# Substitutions in an antibody Fv against an ArsR/SmtB family transcription factor

The target was an ArsR/SmtB family transcription factor from Neorhizobium galegae.

Target sequence: MTREFTFNAEKALARLELMSHPARYQVLEMVSGRELDVKTLVAAVGLKQSALSQHLKKLRDAGLVETRRDRQTIFYSCRDEAVGKILKTLSSLRSLRRIRS

Starting Fv, numbered sequentially along each chain: VH: DVQLQESGPSLVKPSQTLSLTCSVTGDSITRRLWSWIRKFPGNRLEYMGYVYGKWEDYYNPSLKSRISITRDTSKNQYYLDLNSVTTEDTATYYCANGIPEYWGQGTLVTVSA VL: DIVLTQSPATLSVTPGNSVSLSCRASQSVTKFLHWYQQKSHESPRLLIKFVSILESGIPSRFSGSGSGTDFTLSINSVETEDFGMYFCQQDYNKPYTFGGGTKLEIK

All structures and effects on binding described here were predicted by computation, and none was measured.

Trial 1. Heavy R32N and heavy W55G were made in the starting Fv, the first parent sequence. Heavy R32, in CDR-H1, formed a salt bridge with target E35 near target R68, while heavy W55, in CDR-H2, had no lasting contact. Computed binding went down sharply, and the pair was dropped. The variant could not be placed reliably on the target, plausibly because neutral asparagine cannot form the salt bridge.

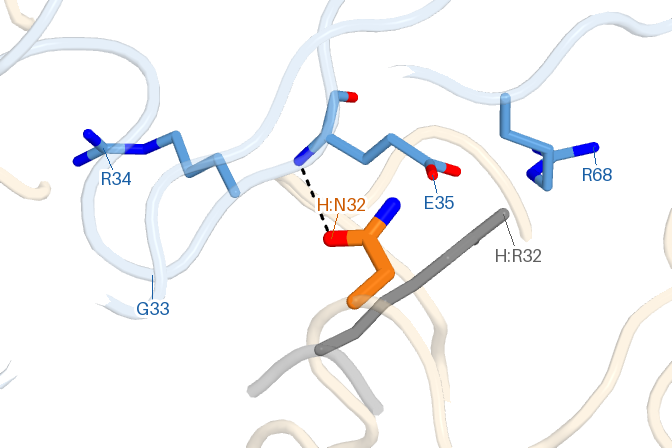
Heavy R32N beside target G33, R34, E35 and R68, with the old side chain gray, the new one orange and target residues blue. The close-ups each come from a single predicted structure, whose polar contacts are dashed; the text goes by what most predictions agree on, which may be fewer bonds.

Trial 2. Heavy G53S in CDR-H2 was paired with light I53V in CDR-L2. The glycine had no regular partner, and the isoleucine rested against target A43 and A44. The variant ranked better and became the parent sequence. The serine also lacked a regular partner, the valine lay against target T40, and light N93 gained a hydrogen bond to target R94. A smaller side chain may have fitted the target helix better, although either substitution could have been responsible.

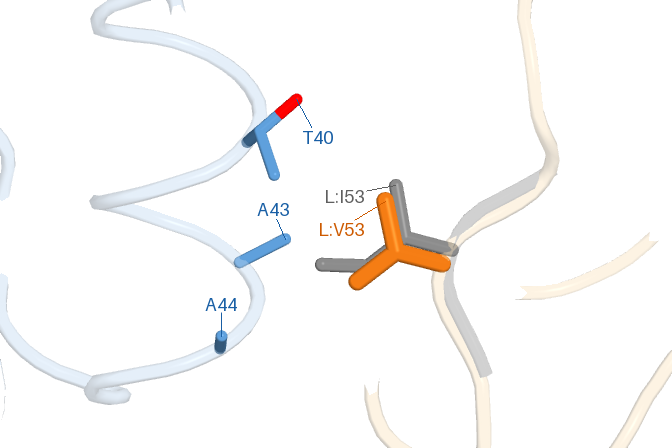
Light I53V with target T40, A43 and A44.

Trial 3. Light F32W enlarged a CDR-L1 ring that touched target E29 and M30, and light D91V replaced the CDR-L3 aspartate that formed a salt bridge with target R34. The calculation strongly disfavored the pair, so the parent sequence stayed. No dependable binding arrangement emerged. Valine cannot balance an arginine's charge, and tryptophan may have been too bulky for the site.

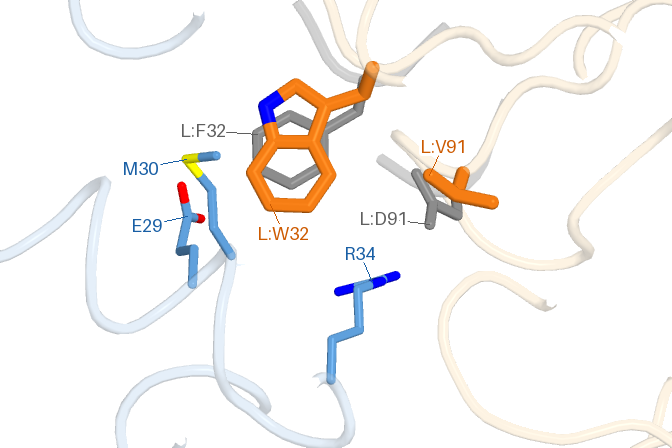
Light F32W and light D91V with target E29, M30 and R34.

Trial 4. Heavy W34S in CDR-H1 came with light K31N in CDR-L1. The tryptophan had no persistent target contact, and the lysine hydrogen-bonded to the backbone of target A44. Predicted affinity rose greatly, and both substitutions were carried forward. The asparagine kept the backbone bond with a shorter, neutral side chain. Heavy R31 took over from heavy R32 in lying against target E35, though heavy R32 kept its salt bridge. Removing the tryptophan may have let CDR-H1 settle differently, but the contacts did not explain so large a gain.

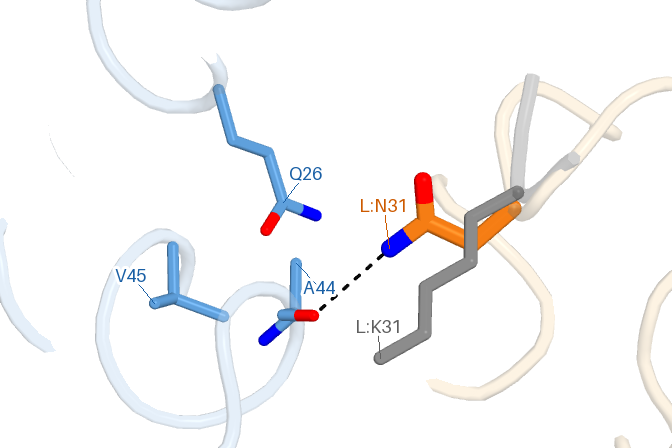
Light K31N with target Q26, A44 and V45.

Trial 5. Heavy D57Q altered a CDR-H2 residue that grazed target K88, and light V53Y replaced the valine against target T40. This variant ranked far worse than the parent sequence and was set aside. Both new residues kept the old contacts, and heavy W55 gained a hydrogen bond to target E81, so the contacts left the result unexplained. Tyrosine's bulk beside the helix or the loss of negative charge near target K88 may have contributed.

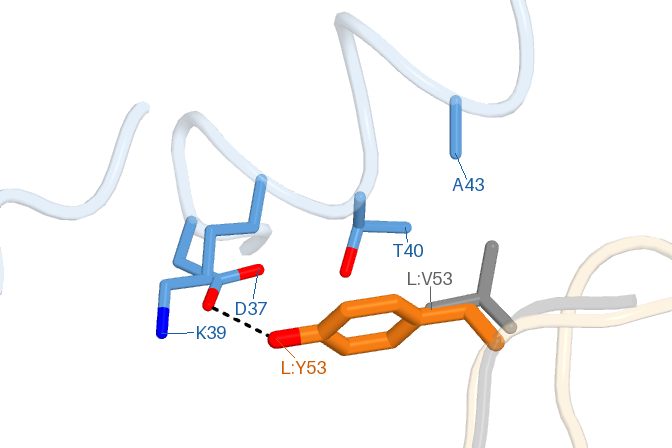
Light V53Y with target D37, K39, T40 and A43.

Trial 6. Heavy T30L and heavy R31K changed neighbors in CDR-H1. The threonine brushed target R79, and the arginine lay against target E35 in a salt bridge, close to target R68 and R79. Computed binding was essentially unchanged, and the parent sequence was retained. Leucine likewise only brushed target R79, while lysine stayed near target R68 without the bridge. That bridge therefore seemed dispensable, at least while the position remained positively charged.

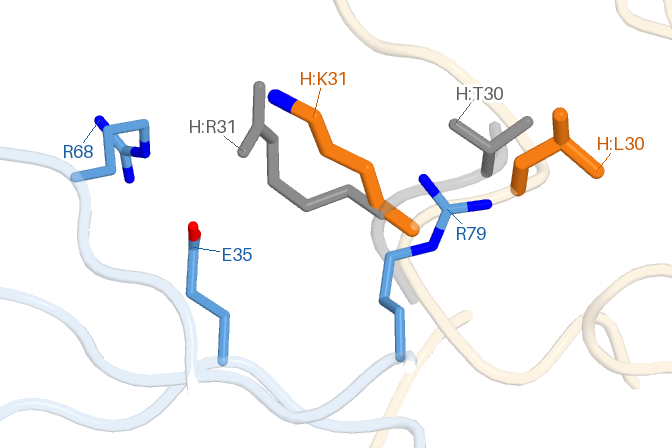
Heavy R31K and heavy T30L with target E35, R68 and R79.

Trial 7. Heavy R32N was tried again, now with light Y92R in CDR-L3. Heavy R32 paired with target E35, and light Y92 lay against target R94, hydrogen-bonding to it through both backbone and side chain. The predicted effect was negative, and neither substitution was kept. The asparagine bonded to the backbone of target E35. The new arginine gained a salt bridge to target E29 and stayed against target R94, but lost the side-chain hydrogen bond. Repulsion between these arginines and the missing heavy-chain salt bridge may have outweighed the gains.

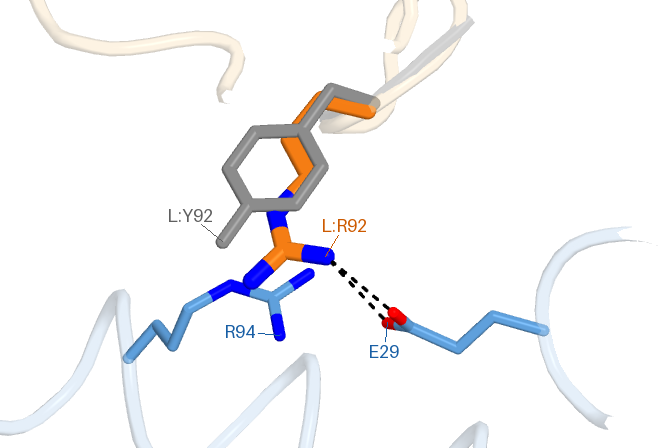
Light Y92R with target E29 and R94.

Trial 8. Light F50V in CDR-L2 was combined with light D91Q. The phenylalanine covered target M30, R34, L36 and A44, and the aspartate paired with target R34. Predicted affinity fell steeply, leaving the parent sequence in place. The modelled complex was too uncertain to assign contacts. As in trial 3, an aromatic residue and the acidic partner of target R34 had changed together, which suggested that this patch mattered without showing which residue mattered more.

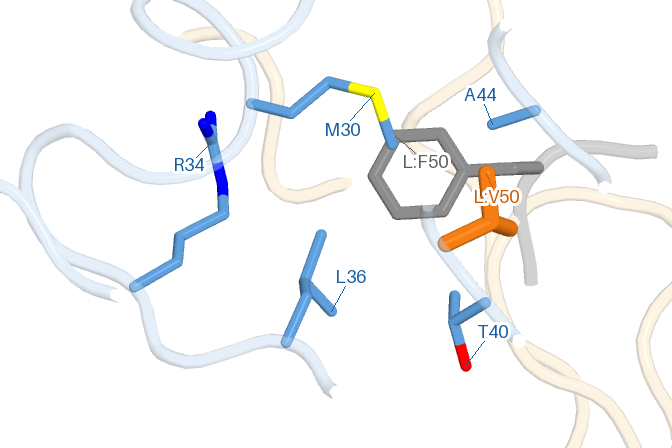
Light F50V with target M30, R34, L36, T40 and A44.

Trial 9. Heavy R31M replaced an arginine bridged to target E35. Alongside it, heavy Y52I replaced a CDR-H2 tyrosine that sat on target G33 and hydrogen-bonded to the backbones of target G33 and C78. The pair was heavily disfavored by the calculation and discarded. Methionine leaned on target R79, and isoleucine still touched target G33 but made no hydrogen bonds. Losing the tyrosine's hold on the backbone was a likely cost, perhaps compounded by losing the positive charge.

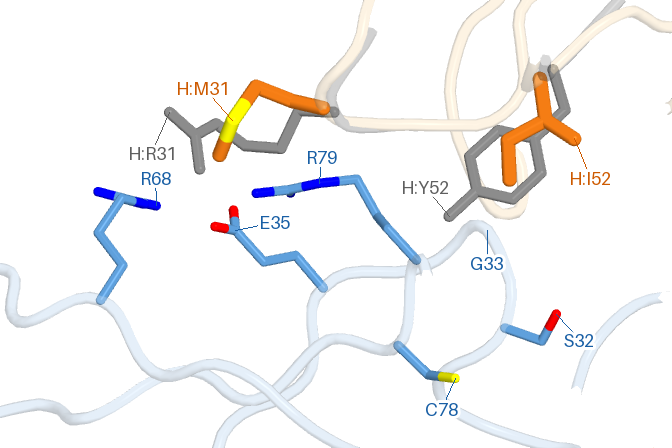
Heavy R31M and heavy Y52I with target S32, G33, E35, R68, C78 and R79.

Trial 10. Light N31L replaced the asparagine bonded to the backbone of target A44, and light V53I restored isoleucine where valine touched target T40. Computed binding went down, and the parent sequence was unchanged. Leucine, whose side chain cannot hydrogen-bond, only skimmed target Q26 and A44, while isoleucine spread across target T40, A43 and A44. The lost bond was a plausible cause, though a preference for valine would also agree with trial 2.

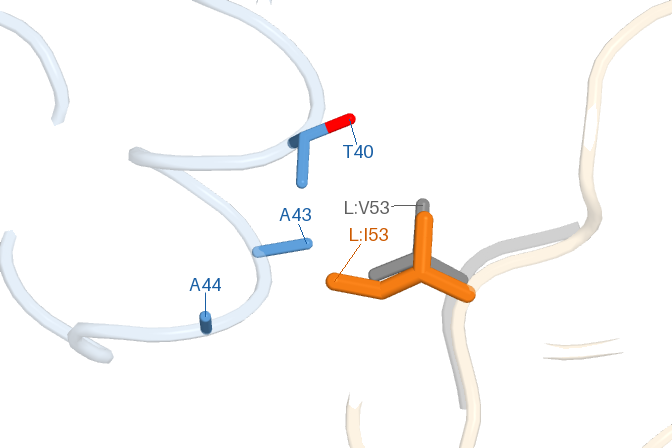
Light V53I with target T40, A43 and A44.

Trial 11. Heavy R31Q neutralized an arginine paired with target E35, and light Y92F removed the hydroxyl from the tyrosine bonded to target R94. The variant ranked worse and was not adopted. Glutamine hydrogen-bonded to target R79. Phenylalanine kept the packing and backbone bond with target R94, but not the side-chain bond. Either that bond or the charge at heavy position 31 could have accounted for the difference.

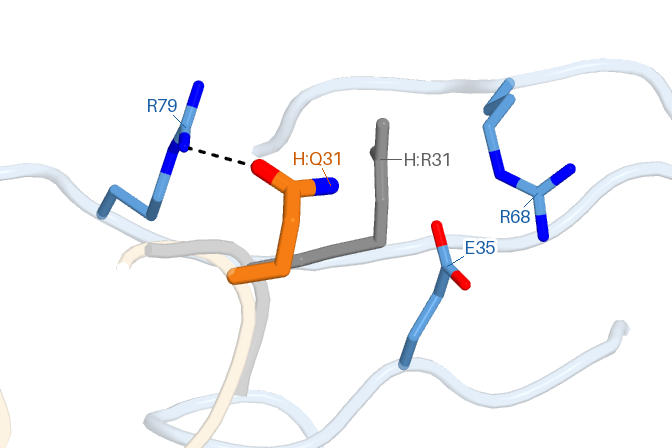
Heavy R31Q with target E35, R68 and R79.

Trial 12. Light F32P and light F50Y changed two rings, the first touching target E29, M30 and R34 and the second target M30, R34, L36 and A44. The predicted effect was strongly negative, so the parent sequence stood. Tyrosine kept much of the packing and hydrogen-bonded to target R34, but proline made no stable contact. Light Y92 also lost its packing with target R94, and light N93 its hydrogen bond there. Proline may have both uncovered the target helix and distorted CDR-L1, although its effect was not isolated.

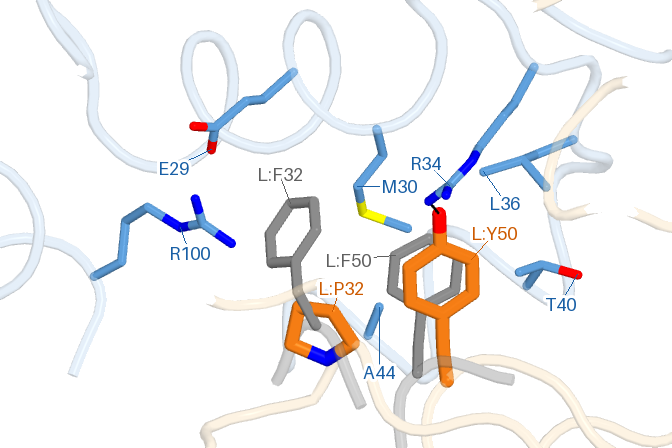
Light F50Y and light F32P with target residues including E29, M30, R34, L36 and T40.

Trial 13. Heavy L33R in CDR-H1 was made together with heavy W55G. The leucine lay on target G33, with a hydrogen bond between their backbones, and the tryptophan by now touched target E81 and K85. Predicted affinity rose, and the variant became the parent sequence. Arginine kept the leucine's contacts and added a hydrogen bond to the backbone of target S32, despite lying near positively charged target R34. Glycine had no lasting contact. Heavy T30, Y52 and S53 all engaged target R79, while heavy Y52 lost its bond to target G33. The added backbone bond, a CDR-H2 freed of a bulky residue, or both may have helped.

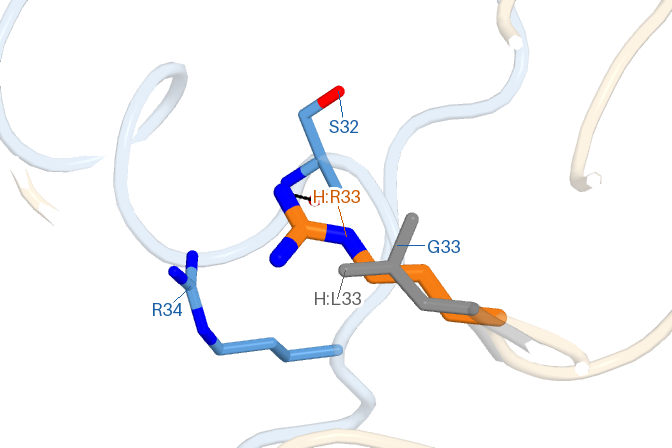
Heavy L33R with target S32, G33 and R34.

Trial 14. Heavy R33E reversed the charge of the residue bonded to the backbones of target S32 and G33, and light N93W replaced a CDR-L3 asparagine bonded to target R94. Computed binding went down by a wide margin, and the pair was rejected. Glutamate held target G33 but not S32, tryptophan lay against target R94 without a hydrogen bond, and the recently gained contacts with target R79 disappeared. A likely factor was that glutamate, unlike arginine, cannot donate a side-chain hydrogen bond to a backbone carbonyl.

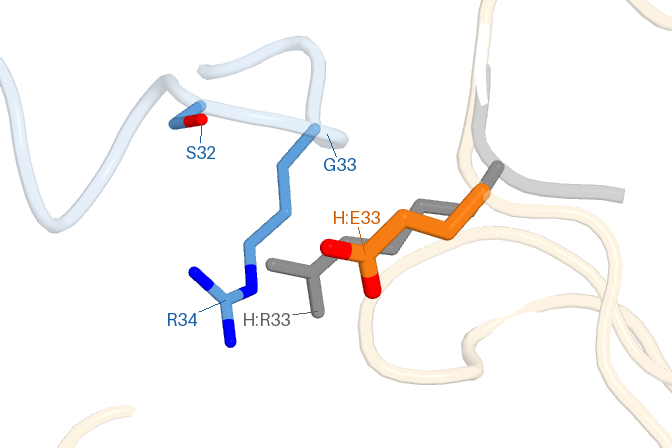
Heavy R33E with target S32, G33 and R34.

Trial 15. Heavy R33S and light N93L replaced the same residues, the arginine at target S32 and G33 and the asparagine at target R94. The calculation disfavored this variant relative to the parent sequence, which was kept. Serine bonded to target G33 but seemed too short to reach target S32, and leucine touched target S95 instead of R94. The loss of either original hydrogen bond could explain the result.

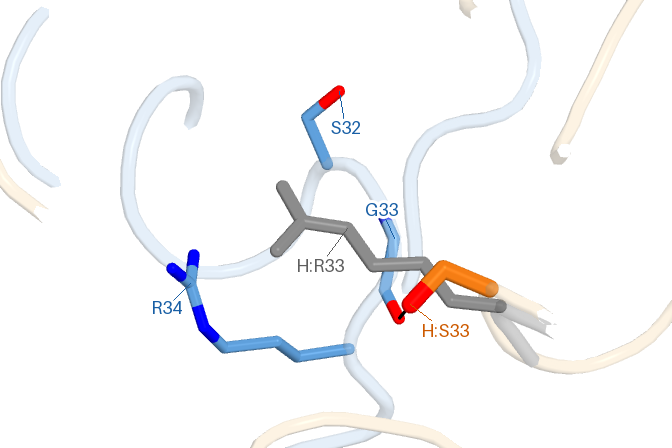
Heavy R33S with target S32, G33 and R34.

Trial 16. Heavy R31H and heavy R33Q replaced two CDR-H1 arginines, one lying against target E35 and R68 and the other bonded to target S32 and G33. Predicted affinity fell, and neither substitution was carried forward. Histidine hydrogen-bonded to target R68, and glutamine to the backbone of target G33. The Fv shifted, giving heavy K54 a salt bridge with target E66 but separating heavy R32 from target E35 and heavy T30 from target R79. One or both arginines had probably helped hold the loop in position.

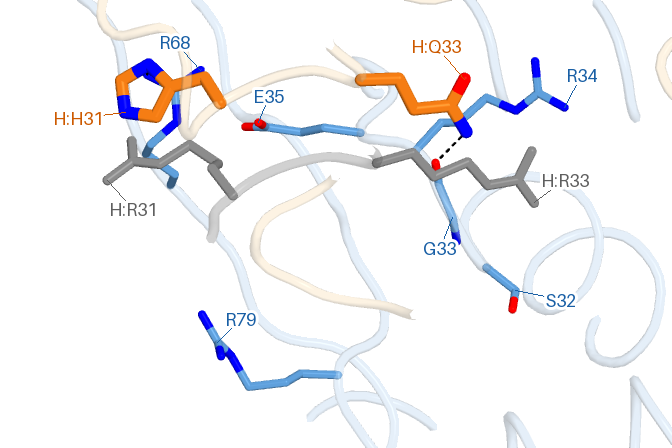
Heavy R33Q and heavy R31H with target S32, G33, R34, E35, R68 and R79.

The best design was the one from trial 13, which ranked far better than the starting Fv and had a confidently predicted interface. It carried heavy L33R, W34S, G53S and W55G, together with light K31N and I53V.

Final sequence: VH: DVQLQESGPSLVKPSQTLSLTCSVTGDSITRRRSSWIRKFPGNRLEYMGYVYSKGEDYYNPSLKSRISITRDTSKNQYYLDLNSVTTEDTATYYCANGIPEYWGQGTLVTVSA VL: DIVLTQSPATLSVTPGNSVSLSCRASQSVTNFLHWYQQKSHESPRLLIKFVSVLESGIPSRFSGSGSGTDFTLSINSVETEDFGMYFCQQDYNKPYTFGGGTKLEIK

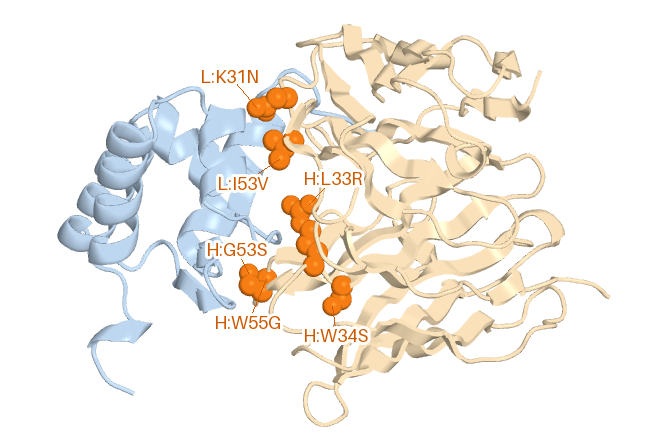
The whole final complex, with the target pale blue, the binder pale orange and the side chains that differ from the start as orange spheres.

The predictions favored a binder that held the target loop from S32 to L36 with both chains. On the light chain, this meant aromatic rings at F32 and F50 over target M30 and R34, and an acid at D91 to pair with target R34. On the heavy chain, it meant R32 for the salt bridge to target E35, a long hydrogen-bond donor such as R33 for the backbone of target S32, and Y52 to lie on the loop and bond to the backbone of target C78. Around this core, the favored designs had a positive residue at heavy position 31, asparagine at light position 31 for the backbone of target A44, and a compact valine at light position 53 against target T40. They also kept light Y92 and N93 as hydrogen-bonding partners for target R94.

The predictions argued against disturbing the rings and acid around target R34, trading hydrogen-bonding side chains for hydrophobic ones, removing positive charge from CDR-H1, and enlarging light position 53. Nearby like charges were not in themselves a reason to reject a residue, since heavy R31, R32 and R33 all sat close to target arginines in the best design. Because every trial changed two residues, each preference at a single position remained an inference.